Scientist: The surface our binder covers on this bacterial minor tail protein combines a short helix with neighbouring strands and loops, rich in aromatic side chains and dotted with charges. The minibinder lays two helices across it.

The target sequence: MATYNKYDQTIADVFNKKHDFSADTFKYALTNTLPSVADNTLAEVSEIAAGNGYTAGGTQVSITSSTQTGGTLSVVPTADVVFTASGGSIGPFQYVAFYNSTPAGGLTVSYFDRGSPVTLLDTETFTVDVQATLFTAS

The starting binder: SPPLSPSELRERFQYAQRALMDMQLFRRRARLMARAAAEQSRGGAAARSPEEREREREREREQDQRQDQQDQQEIQQLLREHQ

Modelled complex:
Amino acid sequence: MATYNKYDQTIADVFNKKHDFSADTFKYALTNTLPSVADNTLAEVSEIAAGNGYTAGGTQVSITSSTQTGGTLSVVPTADVVFTASGGSIGPFQYVAFYNSTPAGGLTVSYFDRGSPVTLLDTETFTVDVQATLFTAS
Amino acid sequence: SPPLSPSELRERFQYAQRALMDMQLFRRRARLMARAAAEQSRGGAAARSPEEREREREREREQDQRQDQQDQQEIQQLLREHQ
Repeated sequence: MATYNKYDQTIADVFNKKHDFSADTFKYALTNTLPSVADNTLAEVSEIAAGNGYTAGGTQVSITSSTQTGGTLSVVPTADVVFTASGGSIGPFQYVAFYNSTPAGGLTVSYFDRGSPVTLLDTETFTVDVQATLFTAS
Repeated sequence: SPPLSPSELRERFQYAQRALMDMQLFRRRARLMARAAAEQSRGGAAARSPEEREREREREREQDQRQDQQDQQEIQQLLREHQ
């Protein structure tokens, strides 16, 4: 079952202002090891080996700005997140760890369990399919 | 360490509420990444019906709501512990 899971320390870290979601650099790191909710740092995540297009520490997540004008809200999600396998395979991985890379050592926030492992073969890309959701509210 | 003053606790609570709203956006992006990886492992299996996609979206919203409620409860517990 695909699930979103919070680490035990996450809300205490939010309460203590260790995550600035508007300014800090957040990343997705890939692992095939079931995360423990007691893990607090990137080192504890057991990230997949770097190489073949996967960078140690994973890929930065971009936030799309929203704009409100005259009571109309417009939201334009814009970023494709792409992992590209090159010169070999990336994976297997089953879990996506979301973490704040700005604090030293990296502080974990959550992880997502996709339900099964996957391996990207050479030249394959893992692209988040951007279904732009534009809505207006007045 | 000394307990937080009432104004410091209020500031922490307001900050935490804003940060929880921002975390919902990041959770949606994590789901998109995991969904794309699942589609690759299916190897181009049959497309889901519109009804199946709508049920999946509803389950995702319910999961987000449960997580937000749990996060709010934990913030309230931290506030009590620091008074």

Colleague: The structures and binding effects are plausible, but all are computed rather than measured. Each mutant is compared with the template, the best design so far.

Scientist: Take F26I+L32A+A37E, in the first helix. Binder F26 rests against target F21, V61, I63 and F98, L32 grazes target V128 and D129, and A37 meets target F126. Does this cost us any binding?

Colleague: Yes, predicted binding falls sharply. No reliable pose emerges, so contacts can't explain it. Shrinking two hydrophobic side chains while adding a charge may be too much at once.

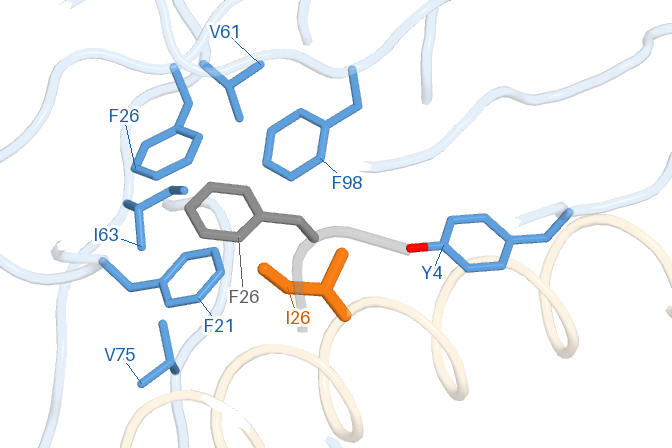
F26I near target Y4, F21, V61, I63 and F98, with the old side chain gray, the new one orange and target residues blue. Dashes in these pictures mark polar contacts in a single prediction; a bond that most other predictions lack is treated as absent in the text.

Scientist: In L9F+E11R+A34V, binder L9 starts out brushing target F15, E11 forms a salt bridge with target K17, and A34 lies against target F112 and R114. Say whether this raises binding.

Colleague: It doesn't; it greatly lowers modelled binding, leaving no trustworthy pose. Arginine could repel target K17 and branched valine could crowd alanine's site, but their effects can't be separated.

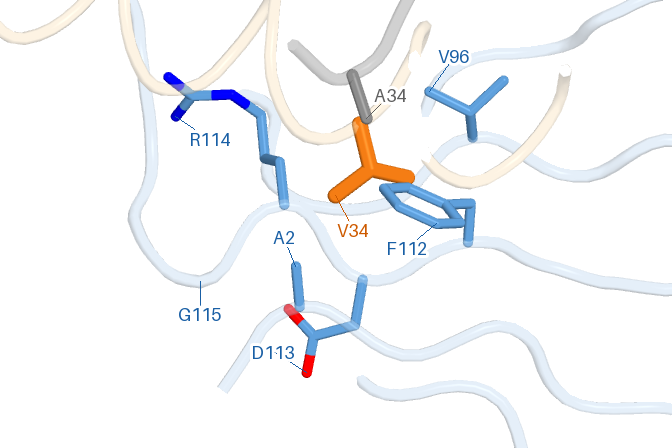
A34V overlaid on the template's pose, near target V96, F112 and R114.

Scientist: With Y15H+A37E, binder Y15 leans on target K17 and hydrogen-bonds to the backbone of target H19, while A37 touches target F126. Is this mutant worse than the template?

Colleague: Yes, it is predicted to be far worse, and its placement is uncertain. A37E recurs from the first mutant, so glutamate may be awkward in this template, though it hasn't appeared alone.

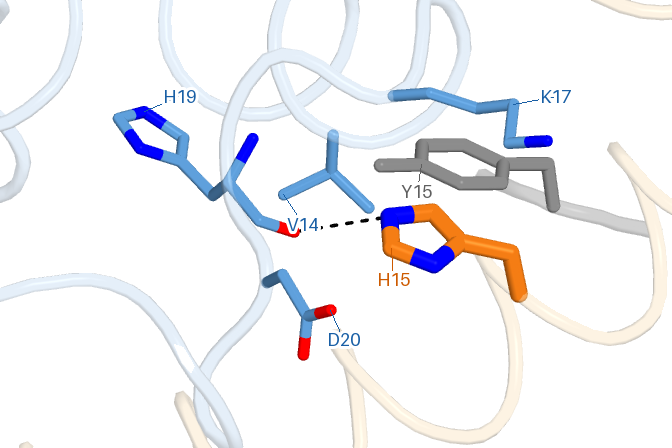
Y15H beside target V14, K17, H19 and D20.

Scientist: Binder A19 sits on target F21, A37 on target F126, and L78, in the second helix, on target I11, A12 and F15. Does A19E+A37L+L78K weaken or strengthen the association?

Colleague: It weakens the computed association severely. Without a dependable pose, I can only infer that charges at 19 and 78 are costly to bury against hydrophobic surface.

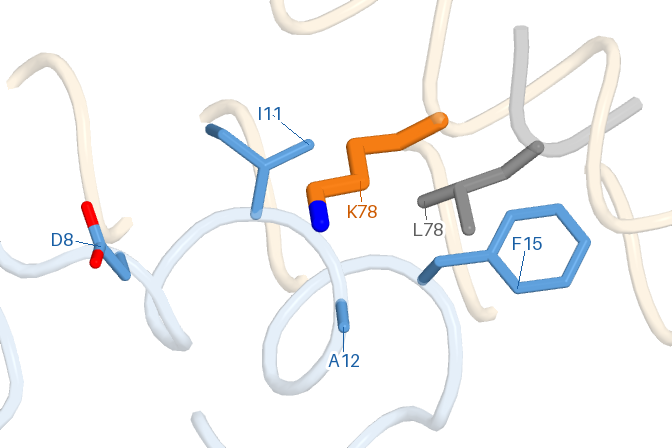
L78K overlaid on the template's pose, near target D8, I11, A12 and F15.

Scientist: Consider F13Y+Y15H+L79V. Binder F13 has no lasting target contact, Y15 engages target K17 and H19, and L79 touches target F15. Does this tend to improve or spoil binding?

Colleague: It improves predicted binding greatly and becomes the template. Binder H15 keeps tyrosine's contacts and adds a hydrogen bond to the backbone of target V14. Binder Y13 stays off the interface, and V79 only skims target F15. The compact, polar histidine may suit that backbone, but it also appears in a failed mutant, so its companions evidently matter.

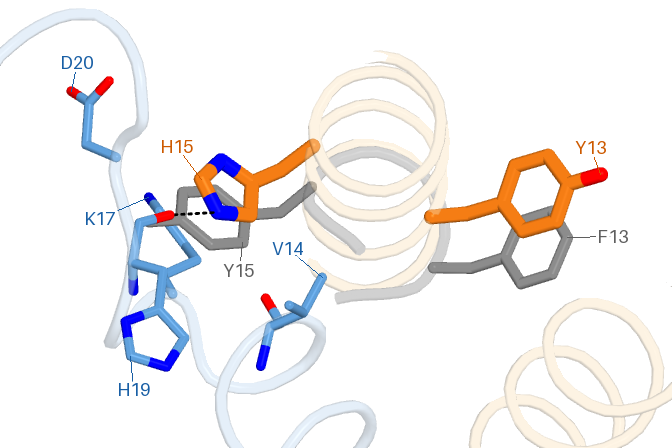
Y15H and F13Y, with target V14, K17, H19 and D20.

Scientist: For D22Y+F26I, binder D22 lies on target F21, and F26 spans target F21, V61, I63 and F98. If I drop this mutant, do I miss a better binder?

Colleague: Yes, keep it; it is expected to bind better, and both substitutions carry forward. Binder Y22 contacts target F21 and T64, while I26 retains target F21 and F98. Tyrosine probably suits an aromatic neighbour better than aspartate does, perhaps offsetting isoleucine's shorter reach.

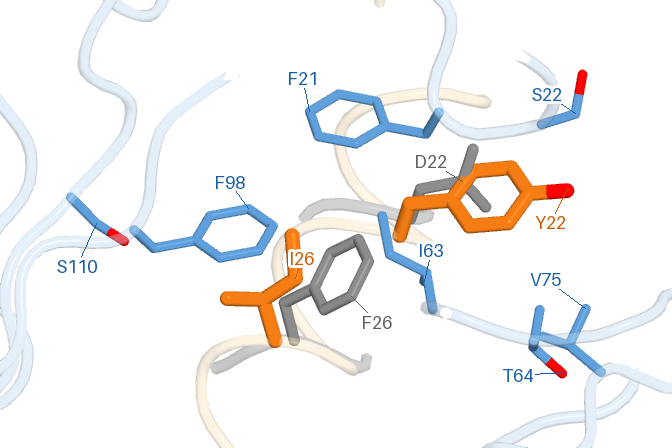
F26I and D22Y among target F21, I63, T64 and F98.

Scientist: In this template, binder L4, in a loop, grazes target F15, and A37 just reaches target R114. Does L4F+A37M cost us anything?

Colleague: No cost; modelled binding is about level, so the template stays. Binder F4 remains marginal, while M37 settles against target R114 and F126. Binder I26 loses target F21 and R29 loses target P77, which may cancel any benefit.

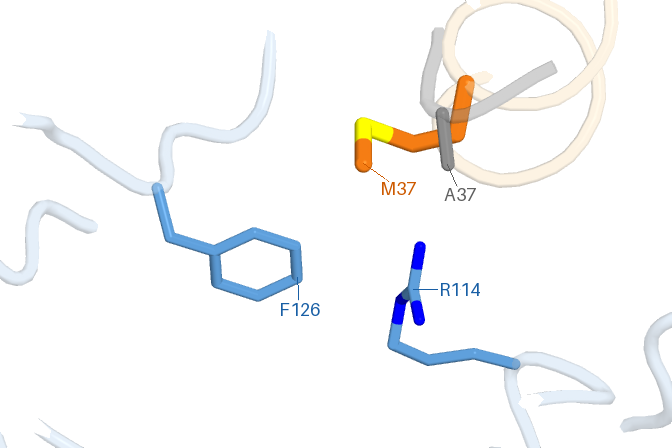
A37M beside target R114 and F126, with the old binder overlaid on the new pose.

Scientist: Next is L25M+A30L+A37E. Binder L25 touches target V75, P77 and F135, A30 meets target F112, and A37 skims target R114. Tell me whether this raises binding.

Colleague: It does in the predictions, and this becomes the template. Binder M25 contacts target I63, V75 and F135. Binder L30 reaches target Y4, Y28 and F112, plausibly filling an aromatic hollow. Binder E37 forms a salt bridge with target R114 and rests on target F126. Given the earlier failures containing A37E, its value seems to depend on the surrounding sequence.

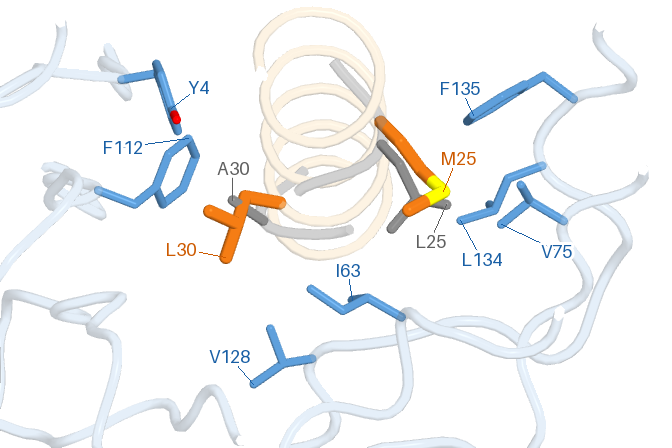
L25M and A30L among target Y4, I63, V75, F112 and F135.

Scientist: Binder Y22 now touches target F21, and L30 occupies that hollow. Binder R29 hydrogen-bonds to the backbone of target S62 and pairs with target D129. Is Y22I+R29L+L30A worse than the template?

Colleague: Yes, computed binding is far worse. Binder I22 contacts target F21 and V75, L29 trades the polar partners for target V130, and A30 keeps only target F112. Emptying the hollow while removing a salt bridge probably outweighs the new packing.

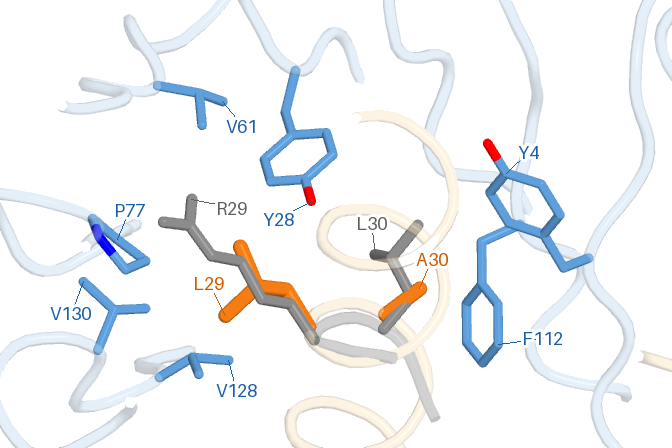
R29L and L30A with target Y4, Y28, F112 and V130.

Scientist: Binder I26 rests on target F98, and L30 on target Y4, Y28 and F112. Does I26D+L30A weaken or strengthen the association?

Colleague: It is predicted to weaken it greatly. Binder D26 stays against target F98 and hydrogen-bonds to target Y28 and S110, but those bonds may not repay stripping water from a carboxylate. Binder A30 again retains only target F112, and R29 loses its salt bridge.

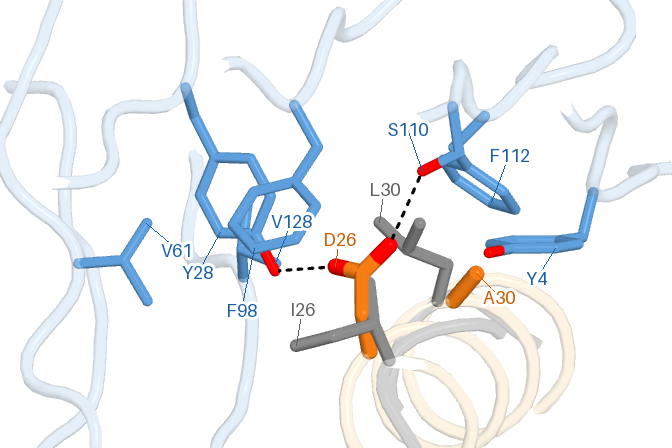
I26D and L30A with target Y28, F98, S110 and F112.

Scientist: Then R29L+L30A+E37A. Binder R29 engages target S62 and D129, L30 fills the aromatic hollow, and E37 meets target R114 and F126. Is the tendency to improve or spoil binding?

Colleague: To spoil it, with a clear predicted decline. Binder L29 touches target P77 and V130, A30 target F112, and A37 target F126, leaving neither salt bridge. The decline is milder than with Y22I+R29L+L30A, suggesting that here binder Y22 is harder to spare than E37.

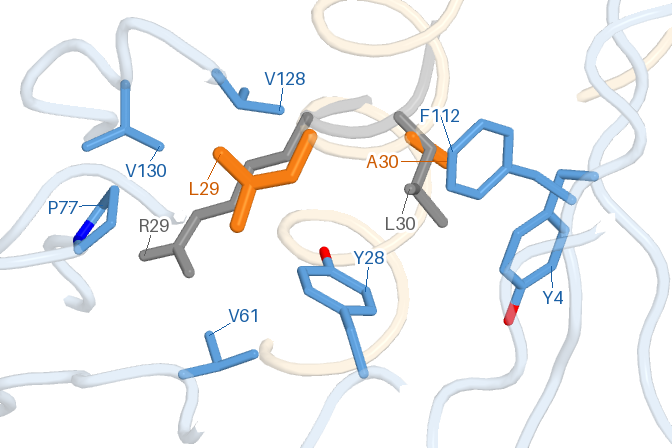
R29L and L30A with target Y4, Y28, P77, F112 and V130.

Scientist: Binder R12 lies along target F15 and K17 and hydrogen-bonds to target N16. Binder L20 grazes target I11, which binder E74 also contacts. Would dropping R12L+L20Q+E74R mean missing a better binder?

Colleague: No, drop it; expected binding declines steeply. The binder shifts, none of the new side chains holds a steady contact, and binder H15 loses its bond to target H19. Arginine at 12 may help position the helix, though this mutant doesn't isolate it.

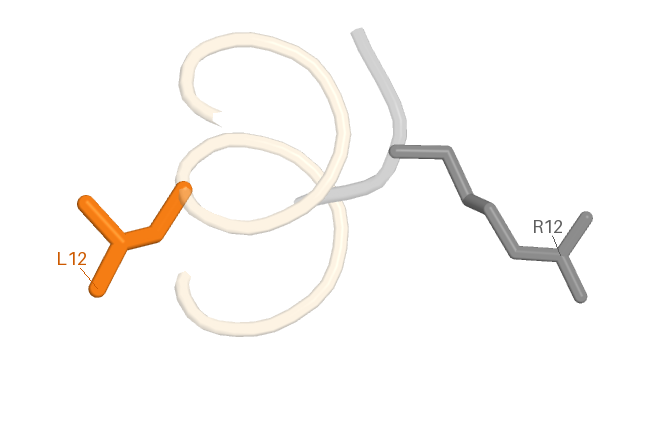
Close-up of the binder substitution R12L.

Scientist: Binder A19 nestles against target V14 and F21, and A34 against target F112. Is there a binding cost to A19H+A34Y?

Colleague: Yes, a large modelled loss. Binder H19 keeps the same neighbours and Y34 adds target A2 and R114, but binder M23, M25 and R29 lose contacts with target K6, F135 and S62, respectively. Bulk at these close approaches may disturb the packing between them.

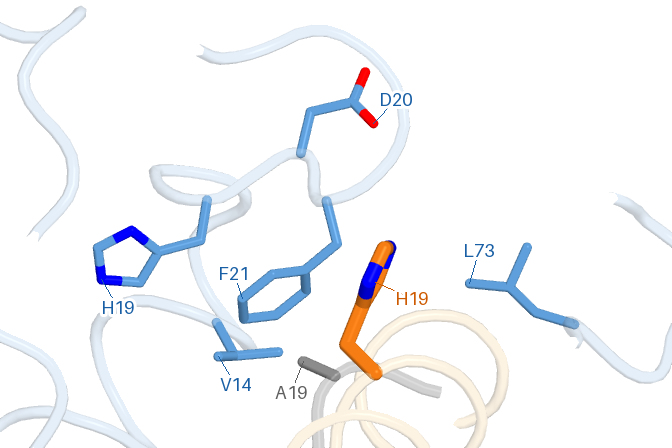
Binder A19H near target V14, H19, D20 and F21.

Scientist: In A16V+L32I, binder A16 lightly touches target V14 and F15, and L32 brushes target V130. Say whether binding rises.

Colleague: It doesn't; predicted binding is essentially flat, and the template stays. Binder V16 sits more firmly on target V14 and F15, and I32 meets target T133. Binder R12 and H15 switch hydrogen-bond partners, so gains and losses may balance.

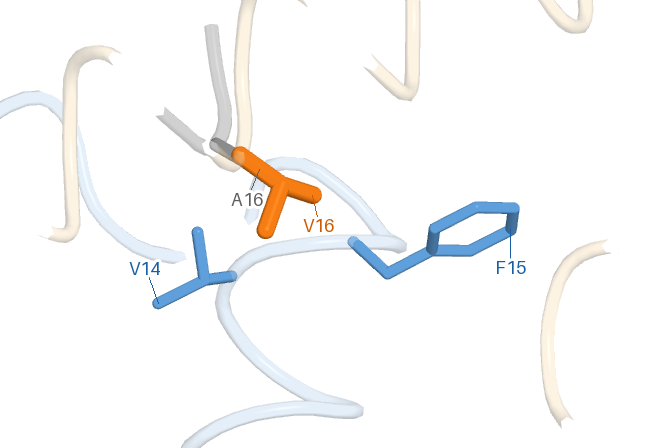
A16V beside target V14 and F15.

Scientist: Binder R12 engages target F15, N16 and K17, A19 touches target V14 and F21, and Y22 also meets target F21. Does R12W+A19F+Y22W bind worse than the template?

Colleague: Yes, much worse by prediction. The rings all find partners: binder W12 keeps arginine's neighbours, F19 adds target T10 and V109, and W22 moves to target F98, L134 and F135. But the binder is displaced, and its M23 leaves target T10 and F21. The added bulk probably prevents the original fit.

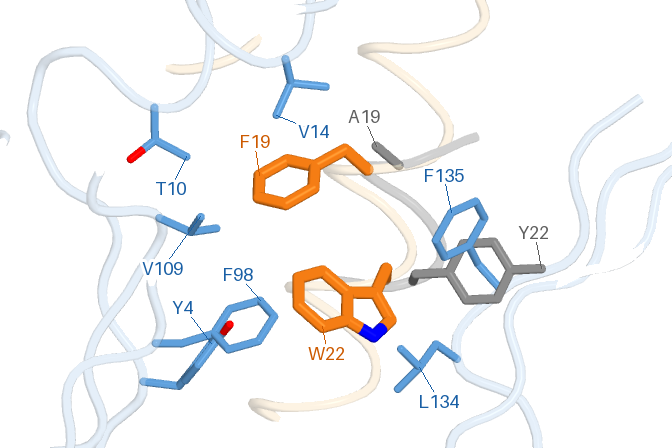
Y22W and A19F near target T10, V14, F98 and F135, with the old binder overlaid on the new pose.

Scientist: For R12F+L30N+I75V, binder R12 has those same partners, L30 sits among target Y4, Y28 and F112, and I75 touches target I11. Is the association weakened or strengthened?

Colleague: The computed association is greatly weakened, with no pose reliable enough to explain why. Polar asparagine may suit the aromatic hollow poorly, and phenylalanine cannot supply arginine's hydrogen bond.

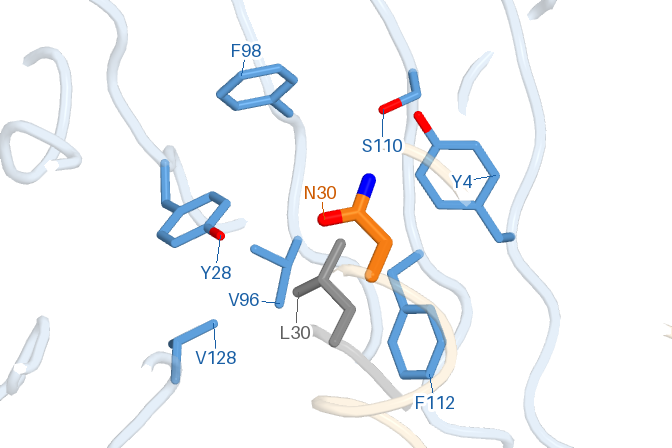
L30N overlaid on the template's pose, among target Y4, Y28, F98 and F112.

Scientist: Which design comes out best overall?

Colleague: The one carrying F13Y+Y15H+D22Y+L25M+F26I+A30L+A37E+L79V. It is predicted to bind far better than the start, with a confidently modelled interface.

Its sequence: SPPLSPSELRERYQHAQRALMYMQMIRRRLRLMARAEAEQSRGGAAARSPEEREREREREREQDQRQDQQDQQEIQQLVREHQ

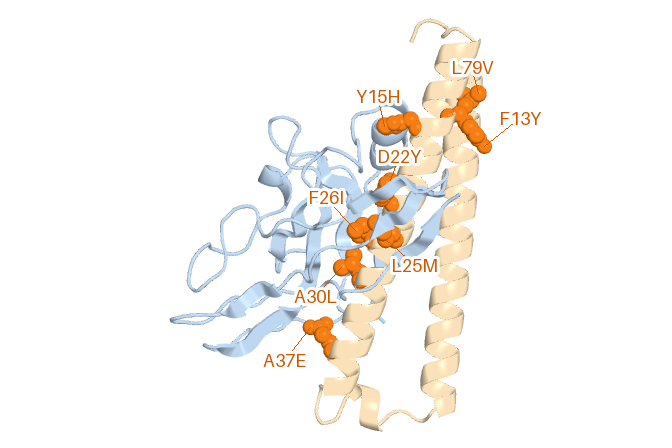
The whole final complex, with the target pale blue, the binder pale orange and side chains that differ from the start as orange spheres.

Scientist: So what does this target want from a binder?

Colleague: The predictions favor a hydrophobic centre on the first helix: binder Y22 and M23 on target F21, M25 on target I63, V75 and F135, I26 on target F98, L30 among target Y4, Y28 and F112, and M33 by target F126. Polar partners flank it, with binder R12 and H15 hydrogen-bonding around the end of the target's helix, and binder E11, R29 and E37 pairing with target K17, D129 and R114, respectively. On the second helix, binder D71 pairs with target K6, while I75 and L78 supply aliphatic packing around target I11 and F15.

The predictions disfavor combinations that enlarge binder A19 or A34, put charge at 26 or 78, make 30 small or polar, or remove arginine from 12 or 29. Since the substitutions all come in groups, each single-position preference remains an inference.